Mutational analysis of a minibinder against a class IV adenylate cyclase

The target was a class IV adenylate cyclase from Actinomycetota, possibly a single domain of the protein. Its site combined a largely nonpolar helix face with neighbouring strands and loops, and included several arginines.

Target sequence: MEAPRRNVELKAIDPQPARTLELALGLGASDQGLLLQRDTYFAAGRGRLKLREEEPGGAHLIAYVRPDDDPAVRVSEYRIVRVPEPVRTRDALEAVLGVRVVVQKRRRLLLWEAVRIHLDEVDGLGSYLELEAVAPPDSDLTPERARVDRLREALSIEDDRLLEGSYSDALGGRG

Starting 63-residue binder: SLADVLVDILFPGDDPEEREEFRQILKSVLRQHGLDGMSEEEVEAFVADNPNLRALYDALTSR

Predicted structure:
Amino acid sequence: MEAPRRNVELKAIDPQPARTLELALGLGASDQGLLLQRDTYFAAGRGRLKLREEEPGGAHLIAYVRPDDDPAVRVSEYRIVRVPEPVRTRDALEAVLGVRVVVQKRRRLLLWEAVRIHLDEVDGLGSYLELEAVAPPDSDLTPERARVDRLREALSIEDDRLLEGSYSDALGGRG
Amino acid sequence: SLADVLVDILFPGDDPEEREEFRQILKSVLRQHGLDGMSEEEVEAFVADNPNLRALYDALTSR
């Protein structure tokens, strides 16, 4: 059994996606291609549980851990496992927990100095940008925050574009 | 337990590490919903009262 993974993350509205792509490529980011993602968020109490069906890539179940005193606004902590039977899993978890919201999007993935850049077109919401730096288990998160902050500045992401919640919060609310 | 029933339904492969990780995720989520302490009889009743879950369970046990 693996320990939970930790990411330093930033999410923002992306008013000019083509320009964001050009800037990221100009900074040396490597274009990894397009992903089609369907995220089914279950009614999971205080935590978040989602099934991600991804093309290419397959399906995963992702469970977000929520510490009692989580002071970091841009840190996520999660467990992830591959799901061999995504339709069956969705149906069973819907029966047990219920579905809160489904988020469908097209994602362009880029990599810059071990930071994932997600350029997202989210059905019903529009264009968004995510930066994710995955922390090794023994990190105090300082290098990851520094990389995300540098990339944010290079992409000119101002405070008024920043989002605190997930797309599921924007589409379906918490309840 | 309900977690064990769900693993049997949802993860029919034979990779024990992936099955255990899946089981641990389910246990954590079910505990958050108060569904982790069910007796075997309570699990059976829960499955019987949920038609979609009952159908998945029946598909498993038919083959």

Binding effects and structures alike were model predictions, and experiments might show otherwise. Each design was made from, and compared with, the best so far, termed the working design. Mutated residues belong to the binder, and their contact partners to the target.

1. L30M/N50F replaced residues that grazed target V96 and A95, respectively. Predicted binding was reduced. The binder could not be placed reliably, leaving the cause unclear.

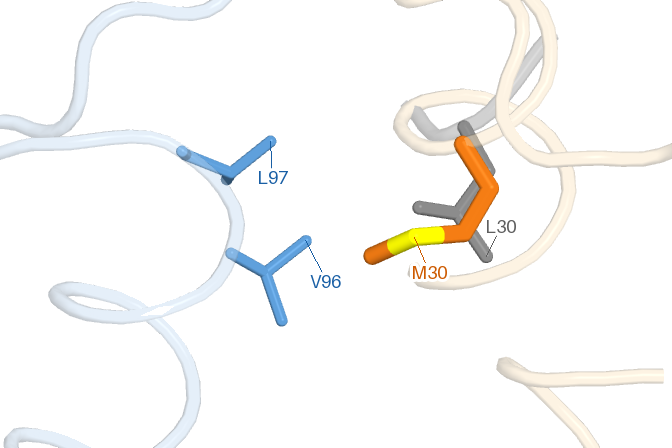
L30M near target V96 and L97, with the old side chain gray, the new one orange and target residues blue. Here and below, any dashes link polar atoms that lie close in one sampled model; the text counts only contacts that most of the models share.

2. In E21D/N52E, E21 had formed a salt bridge with target R79 and touched V81, while N52 had no steady partner. Predicted binding was essentially unchanged, and the mutations were not kept. D21 hydrogen-bonded to the E2 backbone instead, perhaps offsetting the lost bridge and the like-charge pairings of D21 with E2 and E52 with D91.

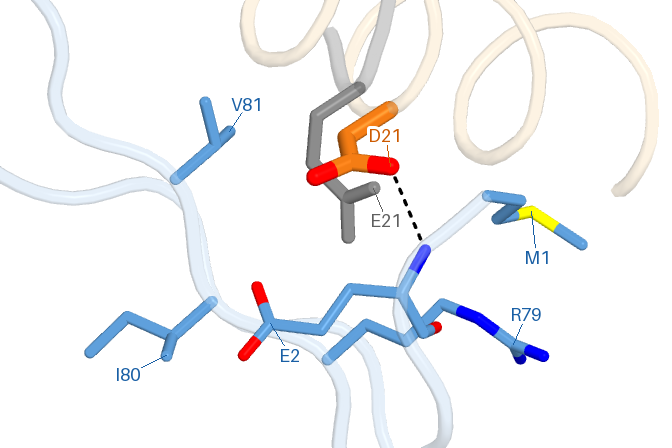
E21D with target E2, R79 and V81.

3. F11H/H33R/F46Y altered three rings: F11 lay against target P84, F46 against V96, and H33 against A43, A44 and L97, hydrogen-bonding to the A43 backbone. Predicted binding improved, and this became the working design. R33 bonded to both the A43 and L97 backbones and H11 to that of R82, while Y46 only grazed V96. The added hydrogen bonds plausibly helped, although no mutation was isolated.

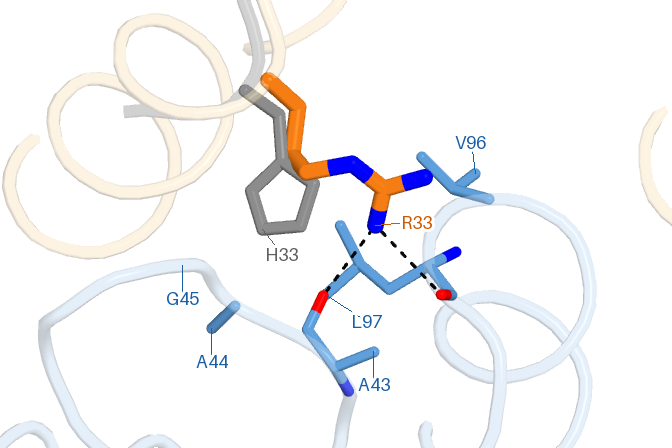
H33R with target A43, A44 and L97.

4. R33G/L53I removed that arginine and changed a leucine resting on target A92. The predicted effect was strongly negative. G33 had no steady contact, and I53 merely brushed A92, A95 and V96. Lost hydrogen bonds and glycine's poor helix propensity may both have contributed.

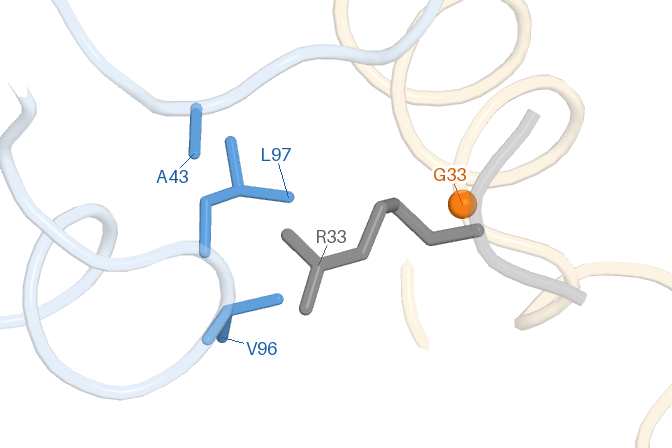
R33G with target A43, V96 and L97.

5. E18D/I25Y shortened the glutamate paired with target R82 and enlarged an isoleucine contacting L61, A63, R79 and V81. Predicted binding was greatly reduced. No reliable complex emerged, but tyrosine may have crowded the strands and aspartate fallen short of R82.

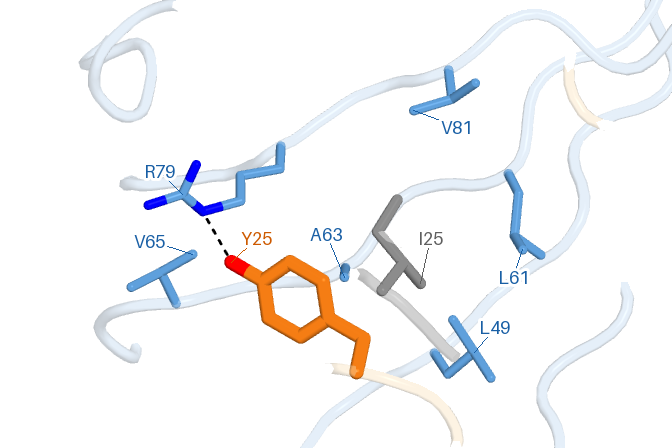
I25Y with target L61, A63, R79 and V81.

6. Before L10W/V29S/N50W, L10 touched target R88, T89 and A92, V29 met L49 and L97, and N50 grazed A95. A large reduction in predicted binding followed. Placement was uncertain, possibly reflecting bulky tryptophans and a lost nonpolar contact.

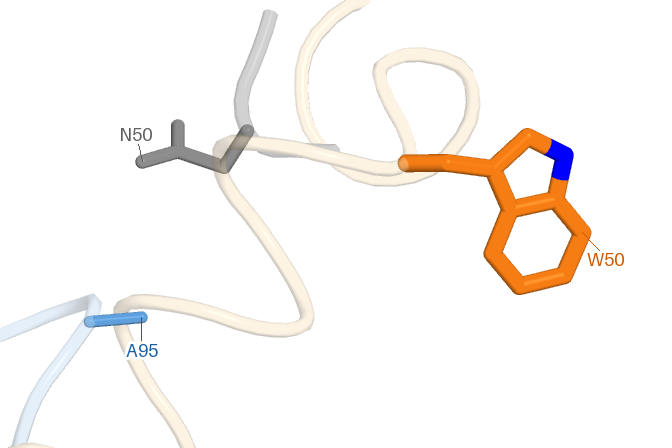
N50W, overlaid on the earlier pose, with target A95.

7. L10E/L53E put acids in place of two leucines that shared target A92. Predicted binding was sharply reduced. The modelled arrangement was unreliable, though burying charges against a nonpolar helix face would probably be costly.

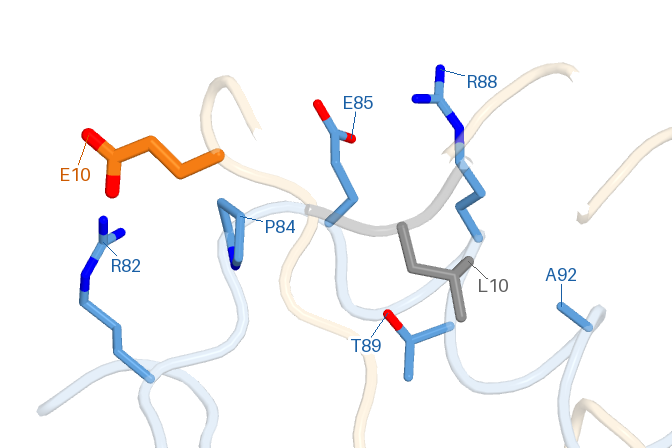
L10E, overlaid on the earlier pose, with target R88, T89 and A92.

8. E21D/L26Y/N50A changed the partner of target R79 and residues lightly touching L93 and A95. The predicted effect was strongly negative, with no dependable binding mode. Since E21D had been tolerated in design 2, the other mutations were likelier causes.

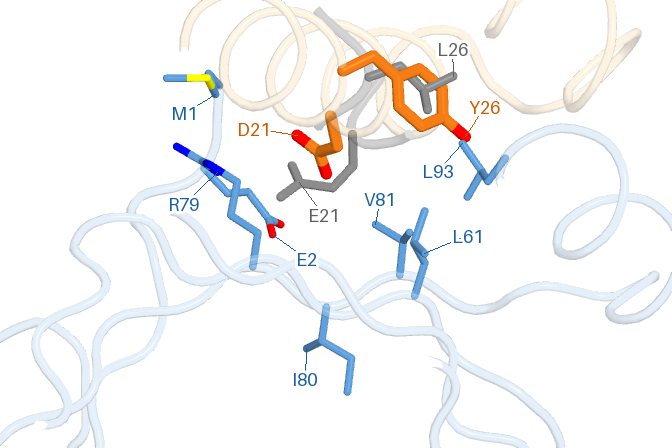
E21D and L26Y with target R79, V81 and L93.

9. L10M/R31A replaced the leucine against target R88, T89 and A92, and an arginine without steady contacts. Predicted binding improved greatly, and both mutations were carried forward. M10 touched T89 and reached L93, suggesting that its flexible chain fitted better, though R31A may have contributed. Elsewhere, binder P12 met E85, F22 met V83 and N50 bonded to the A95 backbone, while the H11 hydrogen bond and E21 salt bridge disappeared.

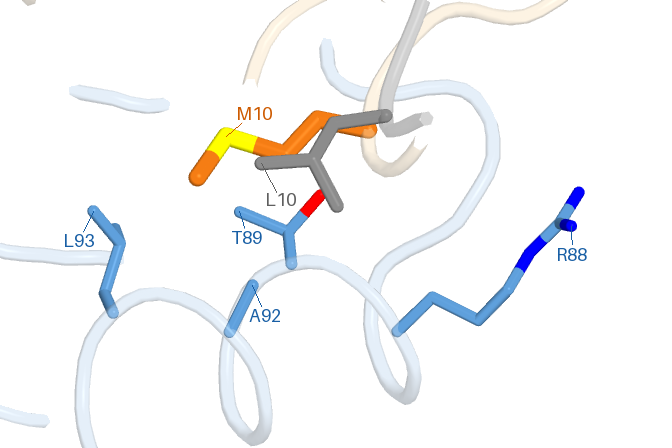
L10M with target R88, T89, A92 and L93.

10. F22L/L60V shrank a phenylalanine spanning target L61 and V81 through P84, and a leucine grazing R88. The predicted effect was positive, giving a new working design. L22 retained only V81, but V60 settled against R88, binder E18 gained V81 and E21 regained R79. Smaller side chains may have let the helices seat better.

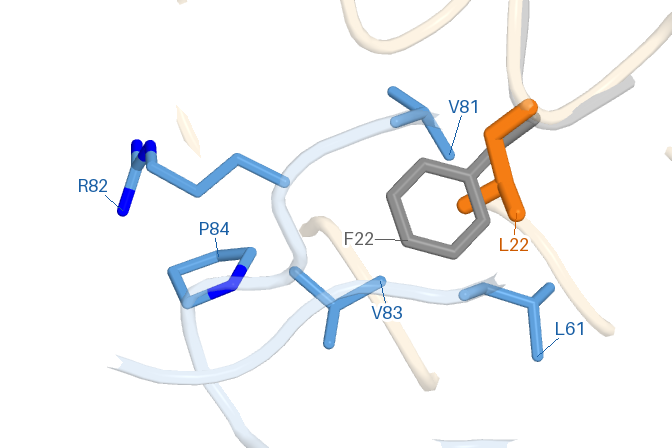
F22L with target L61 and V81 through P84.

11. In I25A/R33I, I25 had covered target A63, R79 and V81, and R33 had bonded to the A43 and L97 backbones. Predicted binding was reduced. A25 only skimmed A63, while I33 touched A44 and L97 without hydrogen bonds; either loss could have mattered.

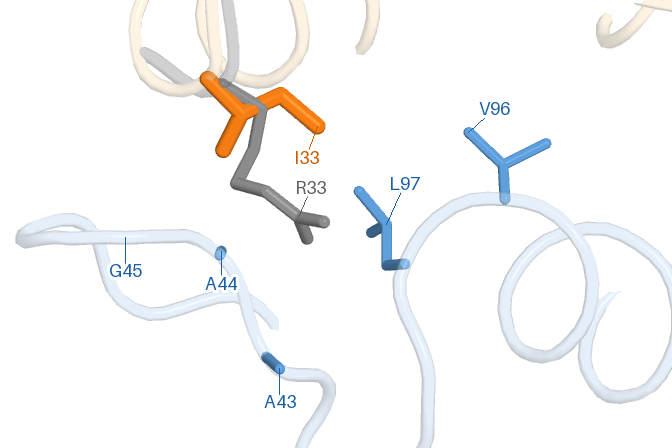
R33I with target A43, A44 and L97.

12. L2M/H11Q exchanged residues brushing target V96 and resting on P84, respectively. The predicted effect was negative. M2 had no steady partner, whereas Q11 kept P84 and bonded to the R82 backbone. These contacts did not readily explain the decline.

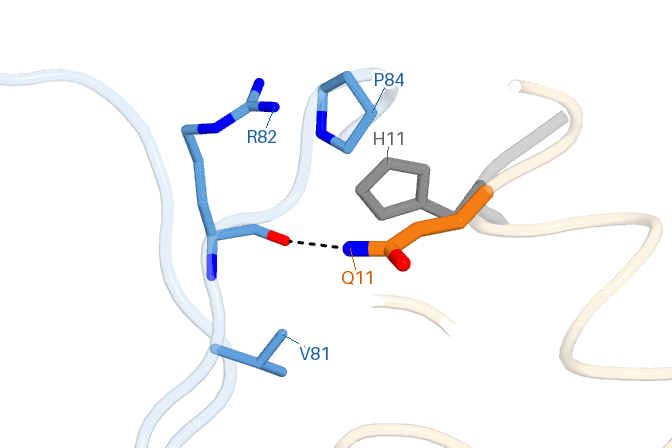
H11Q with target V81, R82 and P84.

13. L26S/L30F/N52H altered residues in marginal contact with target L93, V96 and A95, respectively. Predicted binding was greatly reduced. F30 pressed against V96 and L97 and H52 grazed D91, but S26 had no steady contact and binder I9 lost its backbone hydrogen bond to R88. Serine may also have weakened the binder's core.

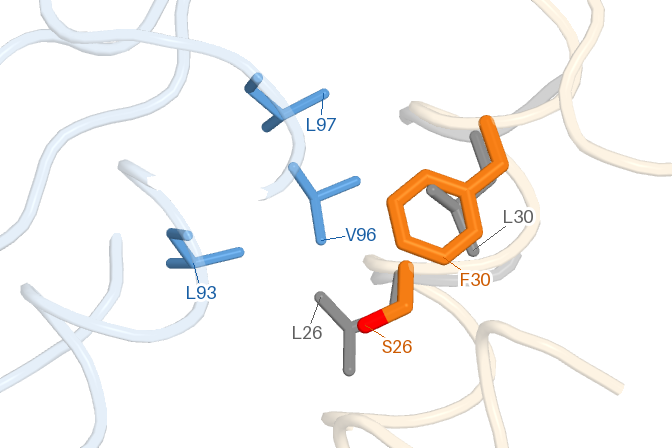
L30F and L26S with target L93, V96 and L97.

14. L22N/L30E substituted polar residues for leucines contacting target V81 and, faintly, V96. The result was a large reduction in predicted binding. N22 still met V81, but E30 had no partner and binder M10 lost L93, suggesting that hydrophobic packing had loosened more widely.

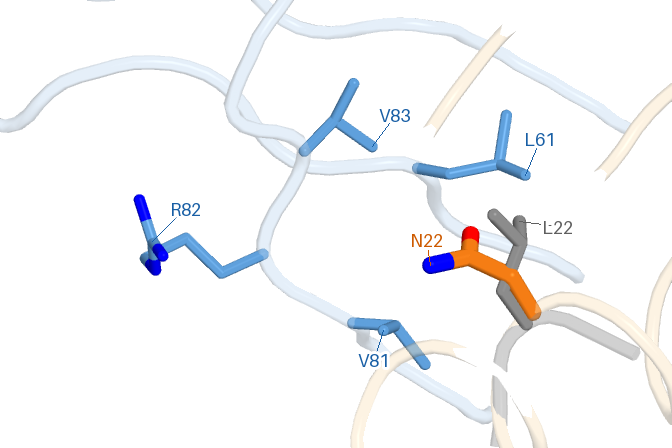
L22N with target L61, V81, R82 and V83.

15. L6R/L53N replaced one leucine skimming target A92 and V96 and another lying against V96. The predicted effect was strongly negative. The binder's position was uncertain; charged or polar groups probably suited neither this surface nor its own core.

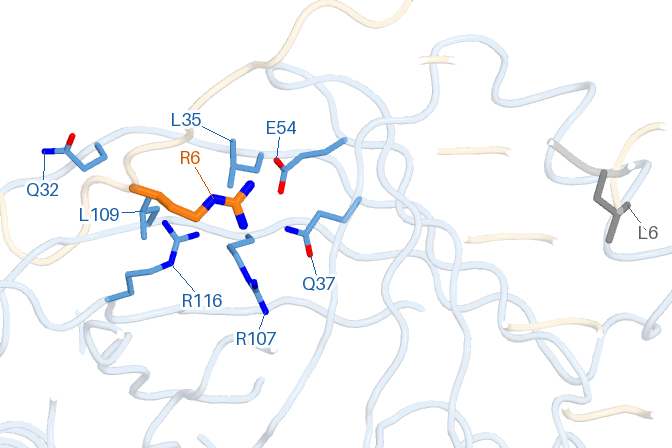
L6R, overlaid on the earlier pose, with target residues including L35, E54 and R107.

16. L22N/R33A/N50L changed the leucine on target V81 and the residues bonding to the A43, L97 and A95 backbones. Predicted binding was sharply reduced. No trustworthy complex was obtained, but the inability of alanine and leucine side chains to hydrogen-bond offered one explanation.

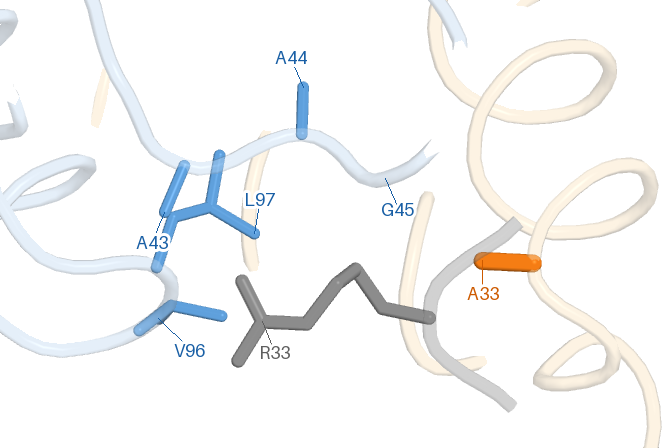
R33A, overlaid on the earlier pose, with target A43, A44 and L97.

17. In P12I/N50Q/V60A, the original residues had engaged target E85, the A95 backbone and R88, respectively. Predicted binding was reduced. I12 and A60 only brushed R88, and Q50 grazed A95 without bonding, so several small losses may have accumulated.

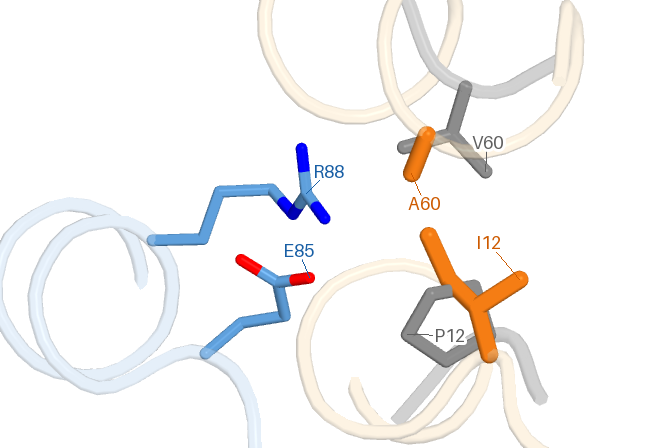
P12I and V60A with target E85 and R88.

18. Y46E/N50K placed charges where tyrosine had skimmed target V96 and asparagine had bonded to A95. The predicted effect was negative. E46 had no steady contact, K50 touched A95 without bonding, and binder Q32 lost its bond to the target R46 backbone. The missing hydrogen bonds plausibly contributed.

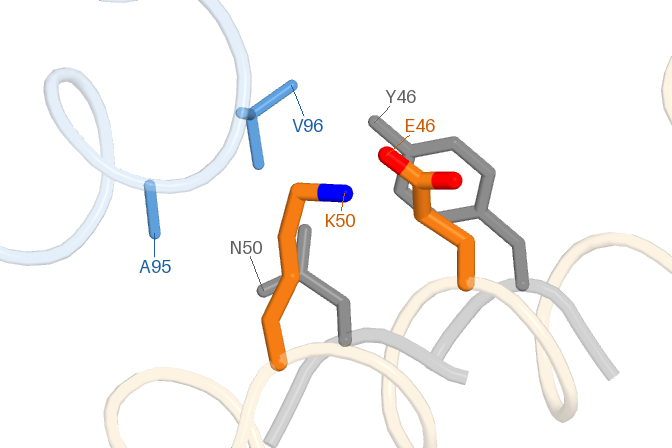
N50K and Y46E with target A95 and V96.

19. E18S/I25E replaced the salt-bridge partner of target R82 and the isoleucine over A63, R79 and V81. Predicted binding was reduced. S18 made no steady contact, and E25 took over R79 from binder E21, an exchange that apparently could not offset the lost packing and R82 pairing.

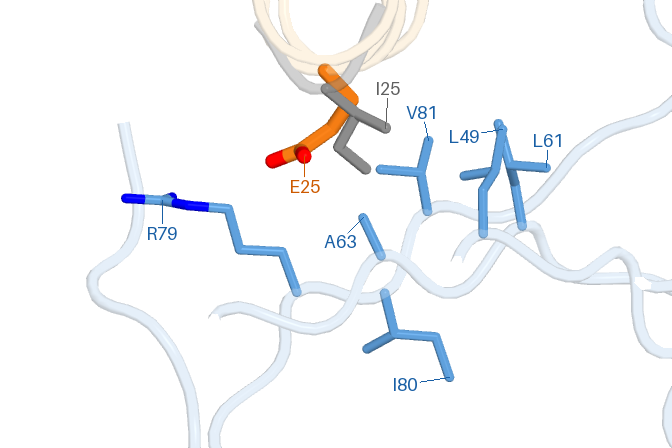
I25E with target A63, R79 and V81.

Design 10 was the best overall, carrying L10M/F11H/F22L/R31A/H33R/F46Y/L60V. Its predicted binding was greatly improved over the start, and its interface was modelled with confidence.

Final sequence: SLADVLVDIMHPGDDPEEREELRQILKSVLAQRGLDGMSEEEVEAYVADNPNLRALYDAVTSR

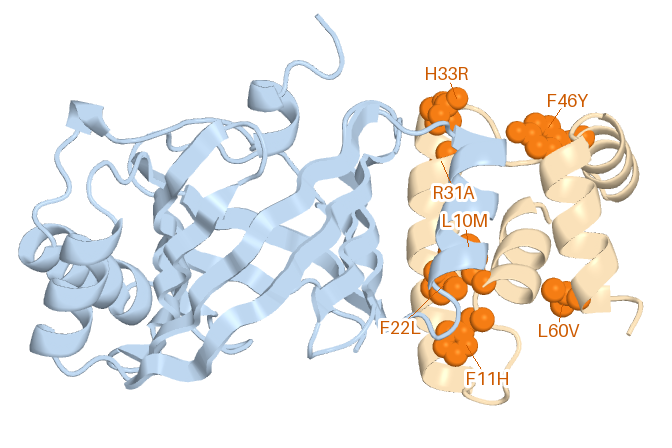
The final complex, with the target pale blue, the binder pale orange and side chains differing from the start as orange spheres.

The predictions favored a nonpolar centre of moderately sized side chains. On the target helix, binder M10 met T89 and L93, L53 met V96, L56 met D91 and A92, and I9 and V60 met R88. Toward the strands, binder L22 and I25 covered V81, and V29 joined L49 and L97.

Around this centre they favored hydrogen bonds to the target backbone, from binder R33 to A43 and L97, N50 to A95, and Q32 to R46 and G47. Binder E18 and E21 paired with target R82 and R79, although the latter bridge appeared dispensable.

The predictions disfavored designs that made binder positions 6, 10, 22, 25, 26, 29, 30 or 53 polar or charged, put large aromatics at 10, 25 or 50, or removed hydrogen bonding at 33 or 50. Because mutations were always combined, these preferences for individual positions remained inferences.